User: The target is a bacterial YchJ-like middle NTF2-like domain-containing protein: MLKPCPCGTGINFETCCQPHLLGLEKPDSAEKLLRSRYTAFVAGEIDYICNTHHPETRKDLDRNSLKEWSKNSEWKGLEIIQSVAGKSEHENVIEFIAKYQQEGQLHKHHETSLFKRQEDQWYFFDVQKNLPIKNEDQIGRNDPCRCGSGKKFKKCCFKK
The starting design is an 82-residue minibinder: EEFNEERVERFLERIRRELGLDDYDVNLLREAFYSAARTGTPPPPGFSASYFRLERRLRRSGRFFRFYRRFLRRYYRRRYRR

Folding the sequences together gives this model.
């Protein structure tokens, strides 16, 4: 029974994210962790989402809100824009878009987030407020892109 | 009633000053307003704990809570039918 993994790898769910969701294997990269957490939203596996959030930041999550977002959404895909190393080999920053549909409307959730490896285990840490240095290669107008500027909204949120 | 970007931007500037929010947090709020206006549904919580921390800070502002609740009710009622 072949079912493509919702995370978009094109690999069978049973060999892609399911082993992670079942706790049989730990994701061995920040990207695999992100894909497994996305798939957990698709499958309604809220415990997995919470337990793979870093211990320092996990207590700030609202379990019921995550459950409602997962349940009320028709998930339409995950797009990874960029994945770069953070300050060390134990950190990774990933920019991604999660697409979902509610009441017939398509939504794109755009986020740039920090992942940390602790005790040989990757965790979703938190949003990355200090954007990667690559932001200085802007093609445009000299405004902070992606991190949000009140004055140049359309330049900051090109992909939304 | 149509979404009023100028009204939202003025409100966001006021809240930025009131709570000392950085640009990232203001952008999150902006996206929440635009999403709600476009779709009539509450904004999503996001993948990160940062969203929930921002929400808790916002609860300390009676101004934000009243504005957002009225804004959401306007769009929620338009979209939410039984």
């Amino acid at each position: 029974m072949l079912k493509p993994c919702p995370c978009g790898t094109g690999i069978n769910f049973e060999t892609c994210c399911q082993p992670h969701l079942l706790g049989l294997e730990k994701p061995d990269s920040a990207e695999k962790l992100l894909r497994s957490r996305y798939t957990a939203f698709v499958a309604g596996e809220i415990d997995y989402i919470c337990n793979t959030h870093h211990p320092e930041t996990r207590k700030d999550l609202d379990r019921n809100s995550l459950k409602e977002w997962s349940k009320n959404s028709e998930w339409k895909g995950l797009e990874i824009i960029q994945s770069v190393a953070g300050k060390s080999e134990h950190e990774n920053v990933i920019e991604f878009i999660a697409k979902y549909q509610q009441e017939g409307q398509l939504h794109k959730h755009h986020e740039t987030s920090l992942f940390k490896r602790q005790e040989d285990q990757w965790y979703f840490f938190d949003v990355q407020k200090n954007l990667p240095i690559k932001n200085e290669d802007q093609i445009g107008r000299n405004d902070p892109c992606r991190c949000g500027s009140g004055k140049k909204f359309k330049k900051c949120c090109f992909k939304k | 009633e149509e979404f009023n970007e100028e009204r939202v931007e003025r409100f966001l500037e006021r809240i930025r000053r009131e709570l000392g929010l950085d640009d990232y947090d203001v952008n999150l709020l902006r996206e929440a307003f635009y999403s709600a206006a476009r779709t009539g549904t509450p904004p999503p919580p996001g993948f990160s704990a940062s969203y929930f921390r921002l929400e808790r800070r916002l609860r300390r502002s009676g101004r934000f809570f009243r504005f957002y609740r009225r804004f959401l009710r306007r769009y929620y009622r338009r979209r939410y039918r039984r």
How does it sit?

Model: All structures and binding effects here are computed, not measured. The binder lays the loop between its second and third helices across the target. There, binder F47 sits among target F41, W69, F96, A98, H109 and F124, with binder P44 and P45 against target W69. In helix 3, binder F52 lies along target L61 and L66, and binder R53 forms salt bridges with target D60 and D126. Binder D22 and D25 pair with target K129.

User: Would R38N with P45F in the binder disrupt binding?

Model: No, predicted binding looks undisturbed. Position 38 gives up a faint touch on target Q105, and F45 loses the proline's contacts with target S65, L66 and W69. The pose shifts and binder Y51 reaches target H109 and V127, which may compensate. The starting design remains the parent, on which the next mutant is built.

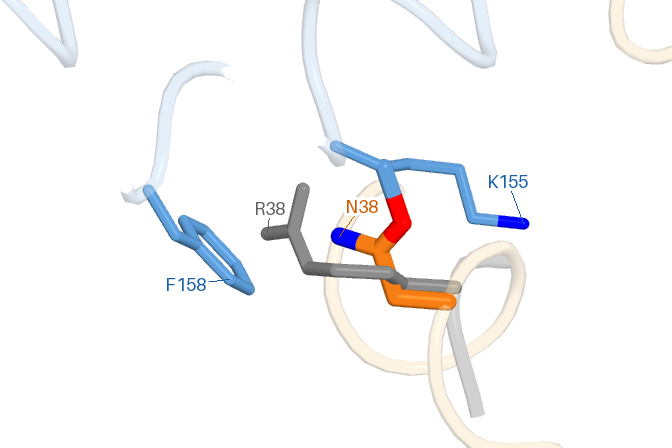
R38N near target K155 and F158, with the old binder laid onto the new pose; close-ups show old side chains gray, new ones orange and target residues blue. These views use one predicted model apiece and draw its polar contacts as dashes; only those that persist from model to model count as bonds in the text.

User: Do T39I and F47Y make it bind better?

Model: No, it is predicted to bind worse, with no reliable placement on the target. In the parent, T39 rests against target Q105 and H107, and F47 occupies a largely aromatic pocket. Tyrosine's hydroxyl may be hard to bury there, but either change could be responsible.

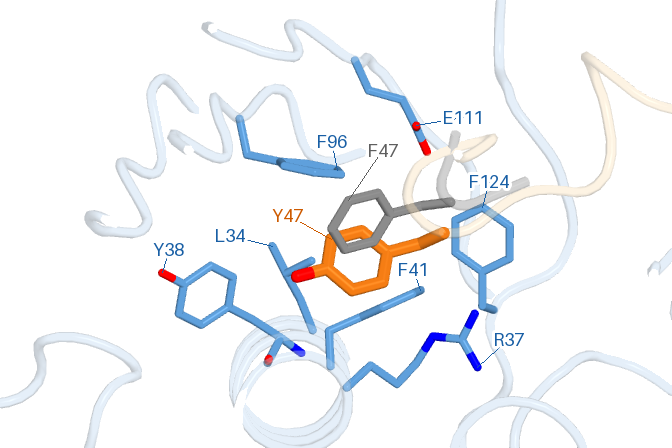
F47Y with target L34, R37, Y38, F41, F96, E111 and F124.

User: Would I15L, R38K and F52L make a better binder?

Model: Probably not; it looks worse, and its pose is uncertain. Of these binder residues, only F52 has substantial contact in the parent, along target D60, L61, D62, S65 and L66. Leucine might cover that stretch less well, though this mutant cannot separate the changes.

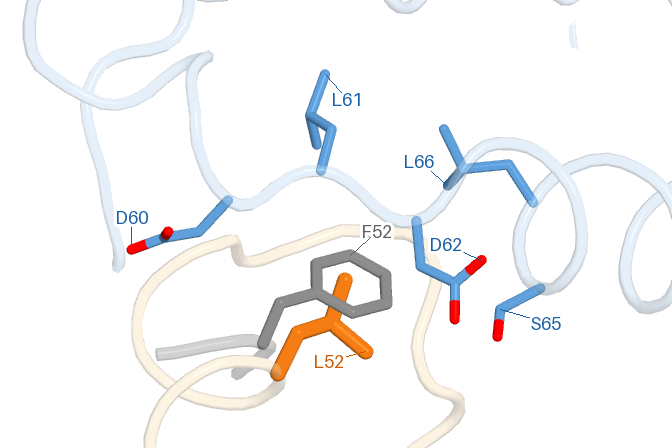
F52L with target D60, L61, D62, S65 and L66.

User: Do E9D and R38K tighten or loosen the modelled complex?

Model: They tighten it greatly, and this becomes the parent. Binder position 9 loses a marginal contact with target G150, while K38 grazes target Q105 just as arginine does, which explains little. The pose shifts, however: binder F47 adds target L34, binder A49 meets target L61, and binder S50 gains a side-chain hydrogen bond to target D126. Better seating may account for the gain, although binder Y34 leaves target F153.

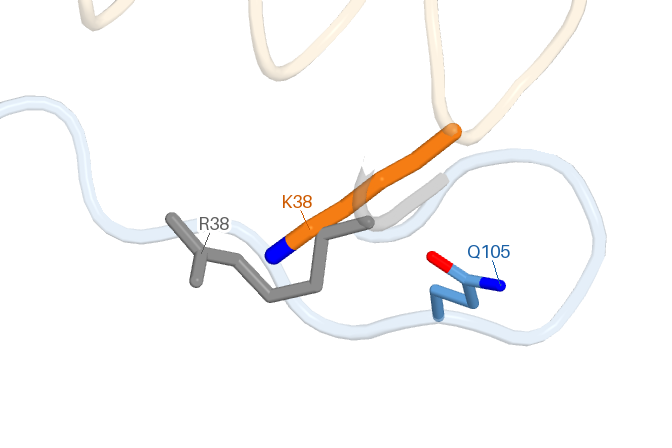
R38K with target Q105.

User: Is the N4D, F33L, S50Y mutant expected to keep, gain or lose binding?

Model: It is likely to gain binding, and all three changes carry forward. Binder positions 4 and 33 stay off the target. Y50 gives up serine's side-chain bond to target D126 but bonds to it through the backbone, lies against target V127 and K129, and hydrogen-bonds to that lysine. A long ring with a polar tip suits such a surface, making S50Y the likeliest contributor.

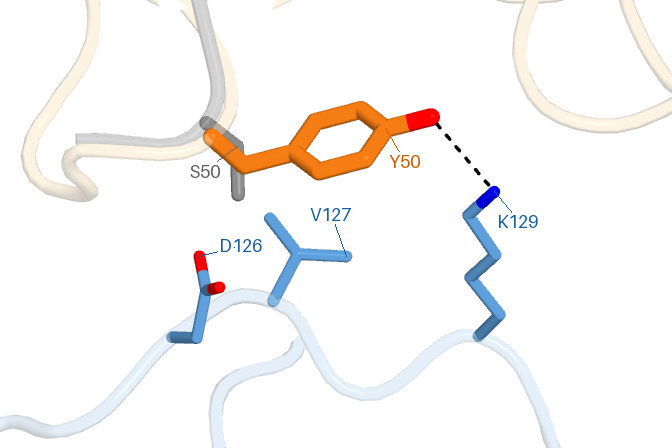
S50Y with target D126, V127 and K129.

User: Would Y50S with Y76F disrupt binding?

Model: Yes, predicted binding weakens, so the parent stays. Serine regains its side-chain bond to target D126 but cannot reach target K129. Binder position 76 has no lasting contact either way. This supports the value of Y50, without isolating it.

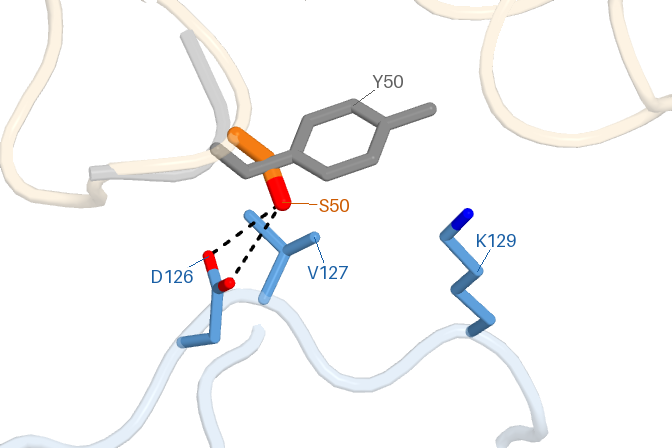
Y50S with target D126, V127 and K129.

User: Do V8M, S35I and F64L improve binding?

Model: Yes, predicted binding goes up, and this is the new parent. Binder S35 only brushes target H107, whereas isoleucine settles against it, plausibly because a larger nonpolar side chain covers the ring better. Binder positions 8 and 64 are off the interface, but could contribute through the fold.

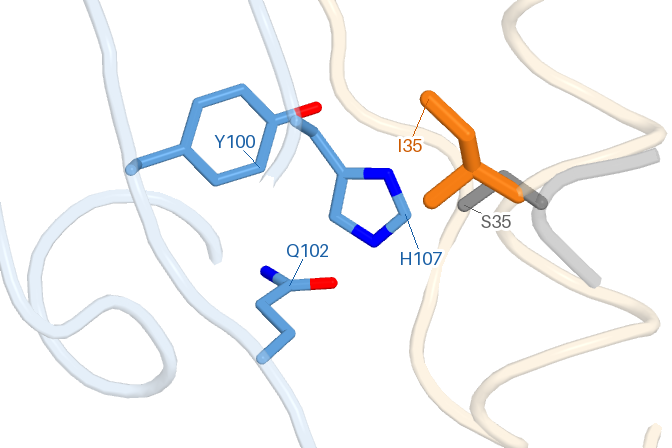
S35I with target Y100, Q102 and H107, the old binder laid onto the new pose.

User: Would R17D make the binder better?

Model: Probably not; it looks worse. Neither residue at this helix 1 position holds on to the target, so contacts don't explain it. Reversing the charge may disturb the binder's own helix or charge balance.

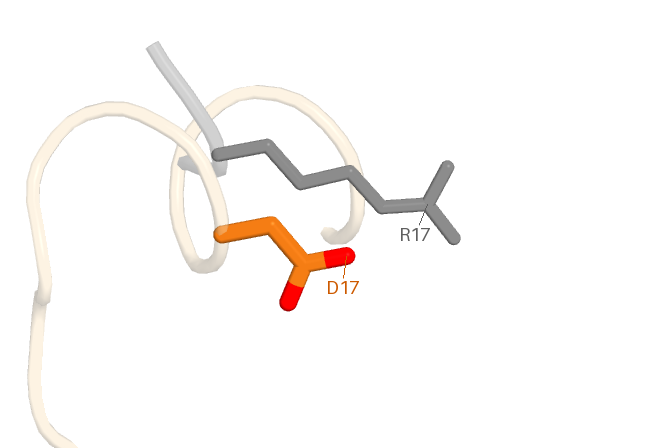
R17D, with no target residue near enough to draw.

User: In the model, do F52Q and S61R tighten or loosen the complex?

Model: Neither; the modelled complex is about as tight, and the parent stays. Q52 keeps target D62 but gives up target L61, S65 and L66, and binder position 61 makes no contact. Meanwhile binder P45 picks up target L66, and binder R78 pairs with target E103. Either these compensate or the F52 ring matters less than its contacts suggest.

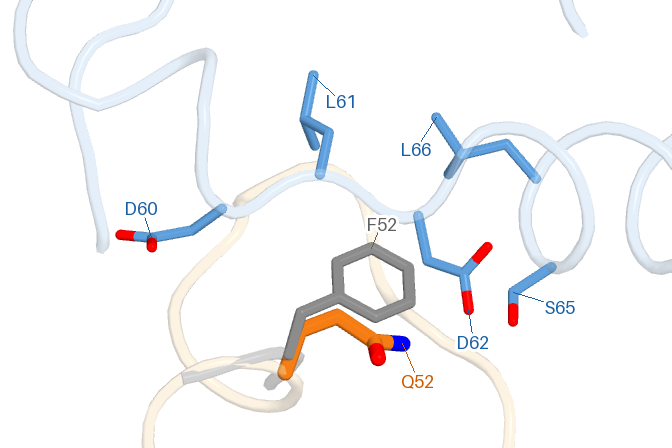
F52Q with target D60, L61, D62, S65 and L66.

User: Should F11L, F52Q and R78G together keep, gain or lose binding?

Model: They are likely to keep it, leaving the parent in place. Again Q52 retains only target D62, and binder P45 reaches target L66. Binder positions 11 and 78 have no stable contact before or after. With glycine at 78, that salt bridge cannot be compensating, so position 52 seems to tolerate glutamine.

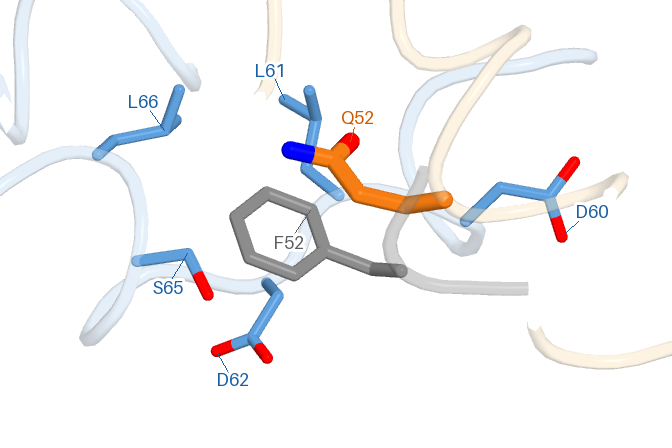
F52Q with target D60, L61, D62, S65 and L66.

User: Would F47L, F52A and R53Y disrupt binding?

Model: Yes, severely in the prediction, which finds no dependable pose. The mutant shrinks the pocket residue F47, strips the ring from F52, and removes the charge that lets R53 pair with target D60 and D126. The losses at 47 and 53 are natural suspects, but the blame cannot be divided.

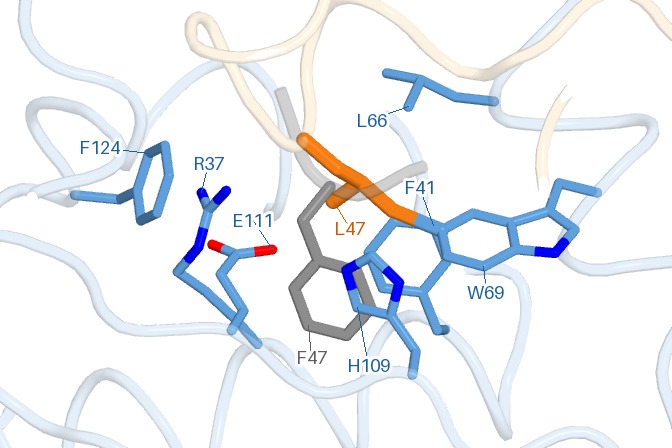
F47L with target R37, F41, L66, W69, H109, E111 and F124.

User: Do I35L, F47Y and Y50F make it bind better?

Model: No, it is predicted to bind far worse, without a trustworthy placement. These modest changes reshape the side chain against target H107, add a hydroxyl in the pocket, and remove the one available to bond with target K129. Both mutants carrying F47Y lose their pose, which is suggestive, though neither tests it alone.

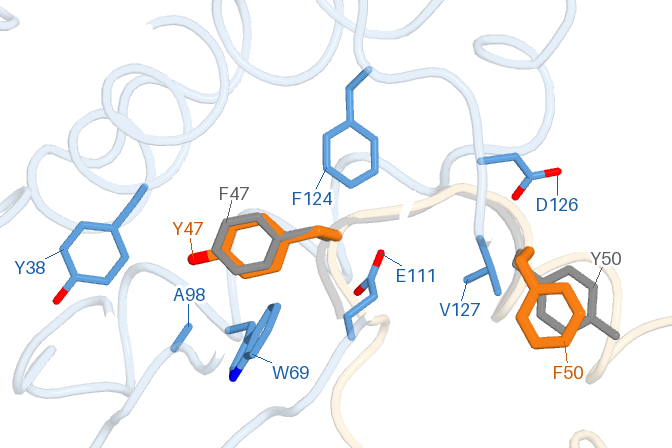
F47Y and Y50F with target Y38, W69, A98, E111, F124, D126 and V127.

User: Would E31R with F71W be an improvement?

Model: Probably not; it looks worse. Neither binder position engages the target before or after. The reversed charge or the bulkier ring might unsettle the binder's helices, but the contacts offer no explanation.

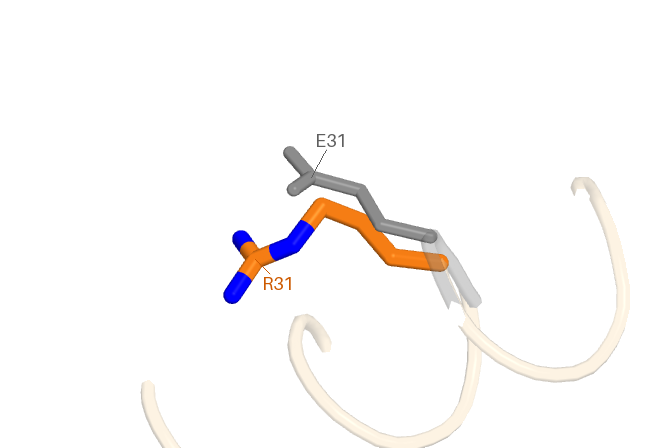
E31R, with no target residue near enough to draw.

User: Do D25Q and P44Q tighten or loosen the modelled complex?

Model: They loosen it. Q44 keeps target W69, adds target Y100 and hydrogen-bonds to target Q102, but Q25 loses the salt bridge to target K129. The lost charge, or a floppier loop without proline, may outweigh the added contacts.

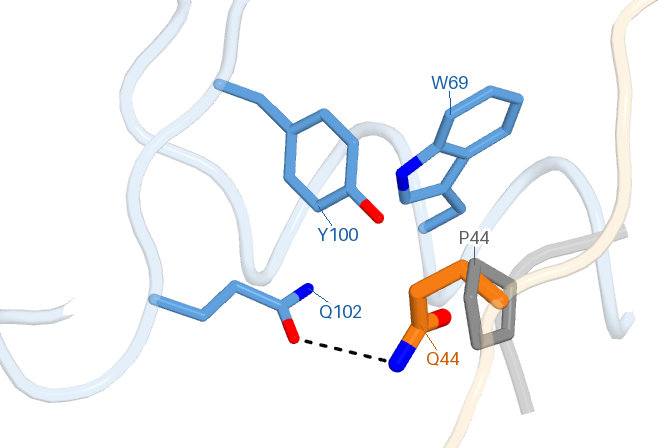
P44Q with target W69, Y100 and Q102.

User: Is A32S expected to keep, gain or lose binding?

Model: It is likely to gain binding, and it becomes the parent. Neither residue at this helix 2 position contacts the target, so the effect appears indirect. Binder S48 trades its hydrogen bonds with target D126 and V127 for bonds with target E111 and S113, and binder Y75 meets target E103. A similar S48 switch accompanies the weaker Y50S, Y76F mutant, so that alone is unlikely to explain the gain.

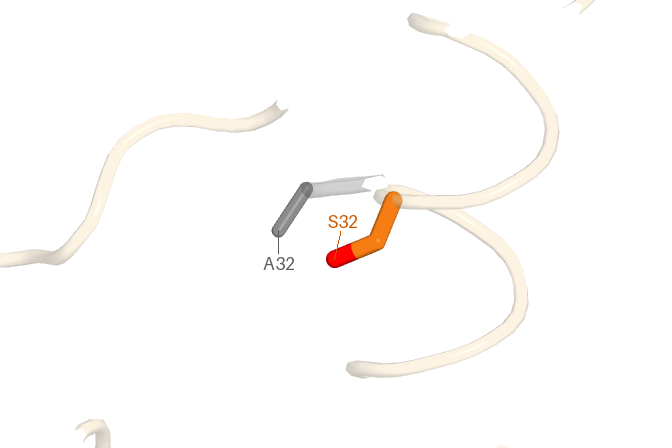
A32S, with no target residue near enough to draw.

User: Would S48F with Y75E disrupt binding?

Model: Yes, predicted binding falls sharply and the pose becomes unreliable. Phenylalanine cannot make serine's side-chain bonds to target E111 and S113, and may crowd the site. E75 also puts a negative charge where the parent touches target E103, which could repel it. Either or both may be at fault.

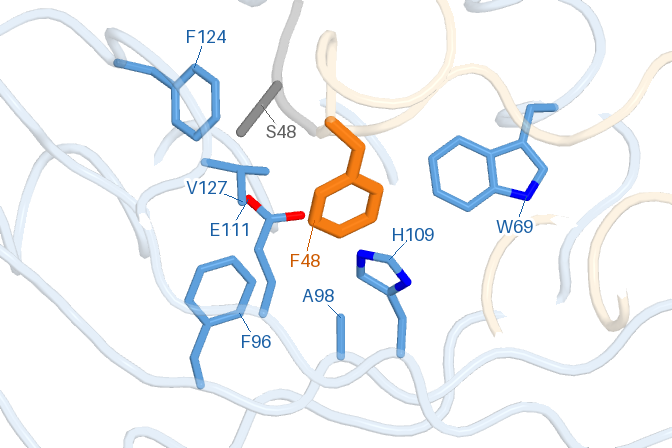
S48F with target W69, F96, A98, H109, E111, F124 and V127.

User: Does P45Y make it bind better?

Model: No, it is predicted to bind far worse. Tyrosine keeps target S65 but loses target W69, and binder P44 comes away from target Y100 and H109. Proline probably shapes the loop to fit against that tryptophan. P45F also loses W69, yet is tolerated alongside R38N in a shifted pose, so the cost seems to depend on the ring or its context.

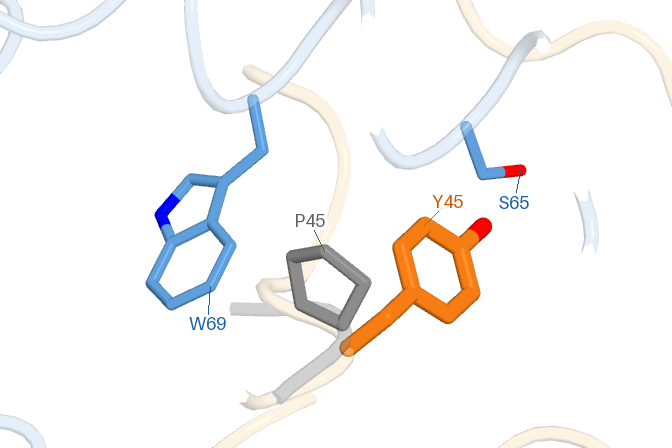
P45Y with target S65 and W69.

User: Would F47Q make the binder better?

Model: Probably not; it looks far worse. Glutamine hydrogen-bonds to target R37 and still touches target F41 and F124, but loses target L34, Y38, W69, F96, A98 and H109. This lone change suggests that a polar bond cannot replace a ring filling the hydrophobic pocket.

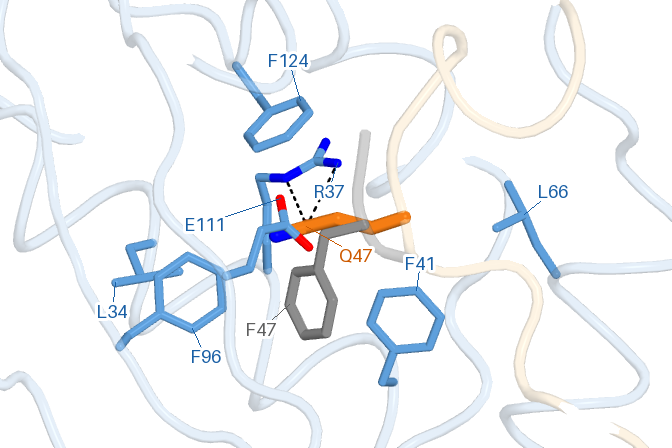
F47Q with target L34, R37, F41, L66, F96, E111 and F124.

User: Which design comes out best overall?

Model: The parent carrying N4D, V8M, E9D, A32S, F33L, S35I, R38K, S50Y and F64L. Its modelled interface is confident, and it is predicted to bind far better than the start: EEFDEERMDRFLERIRRELGLDDYDVNLLRESLYIAAKTGTPPPPGFSAYYFRLERRLRRSGRLFRFYRRFLRRYYRRRYRR

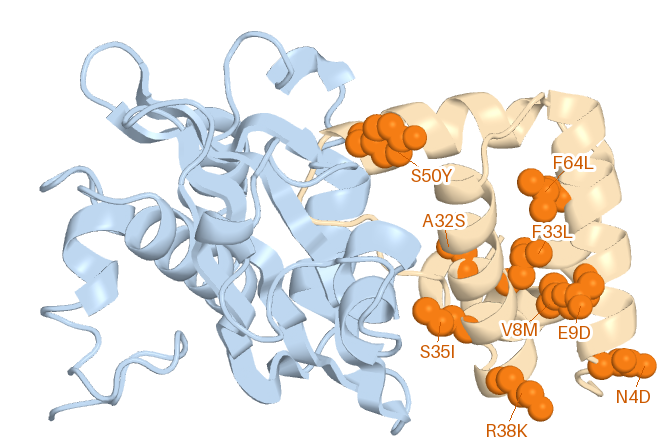
The final complex, with the target pale blue, the binder pale orange and side chains that differ from the start as orange spheres.

User: What does this target want from a binder?

Model: The predictions favor phenylalanine at binder position 47, in the pocket lined by target F41, W69, F96 and F124, with prolines at 44 and 45 against target W69. Beside it they favor a small hydrogen-bonding serine at 48 for target E111 and S113, and tyrosine at 50 for target V127 and K129. The best design also keeps R53 for target D60 and D126, and D22 for target K129. Isoleucine at 35 arrives with a gain, though its contact with target H107 does not persist. Position 52 accepts phenylalanine or glutamine.

The clearest changes to avoid are F47Q and P45Y, along with R17D away from the interface. On evidence from combined changes, the predictions also disfavor tyrosine or leucine at 47, bulk at 48, losing the charge at 25 or 53, and an acid facing target E103.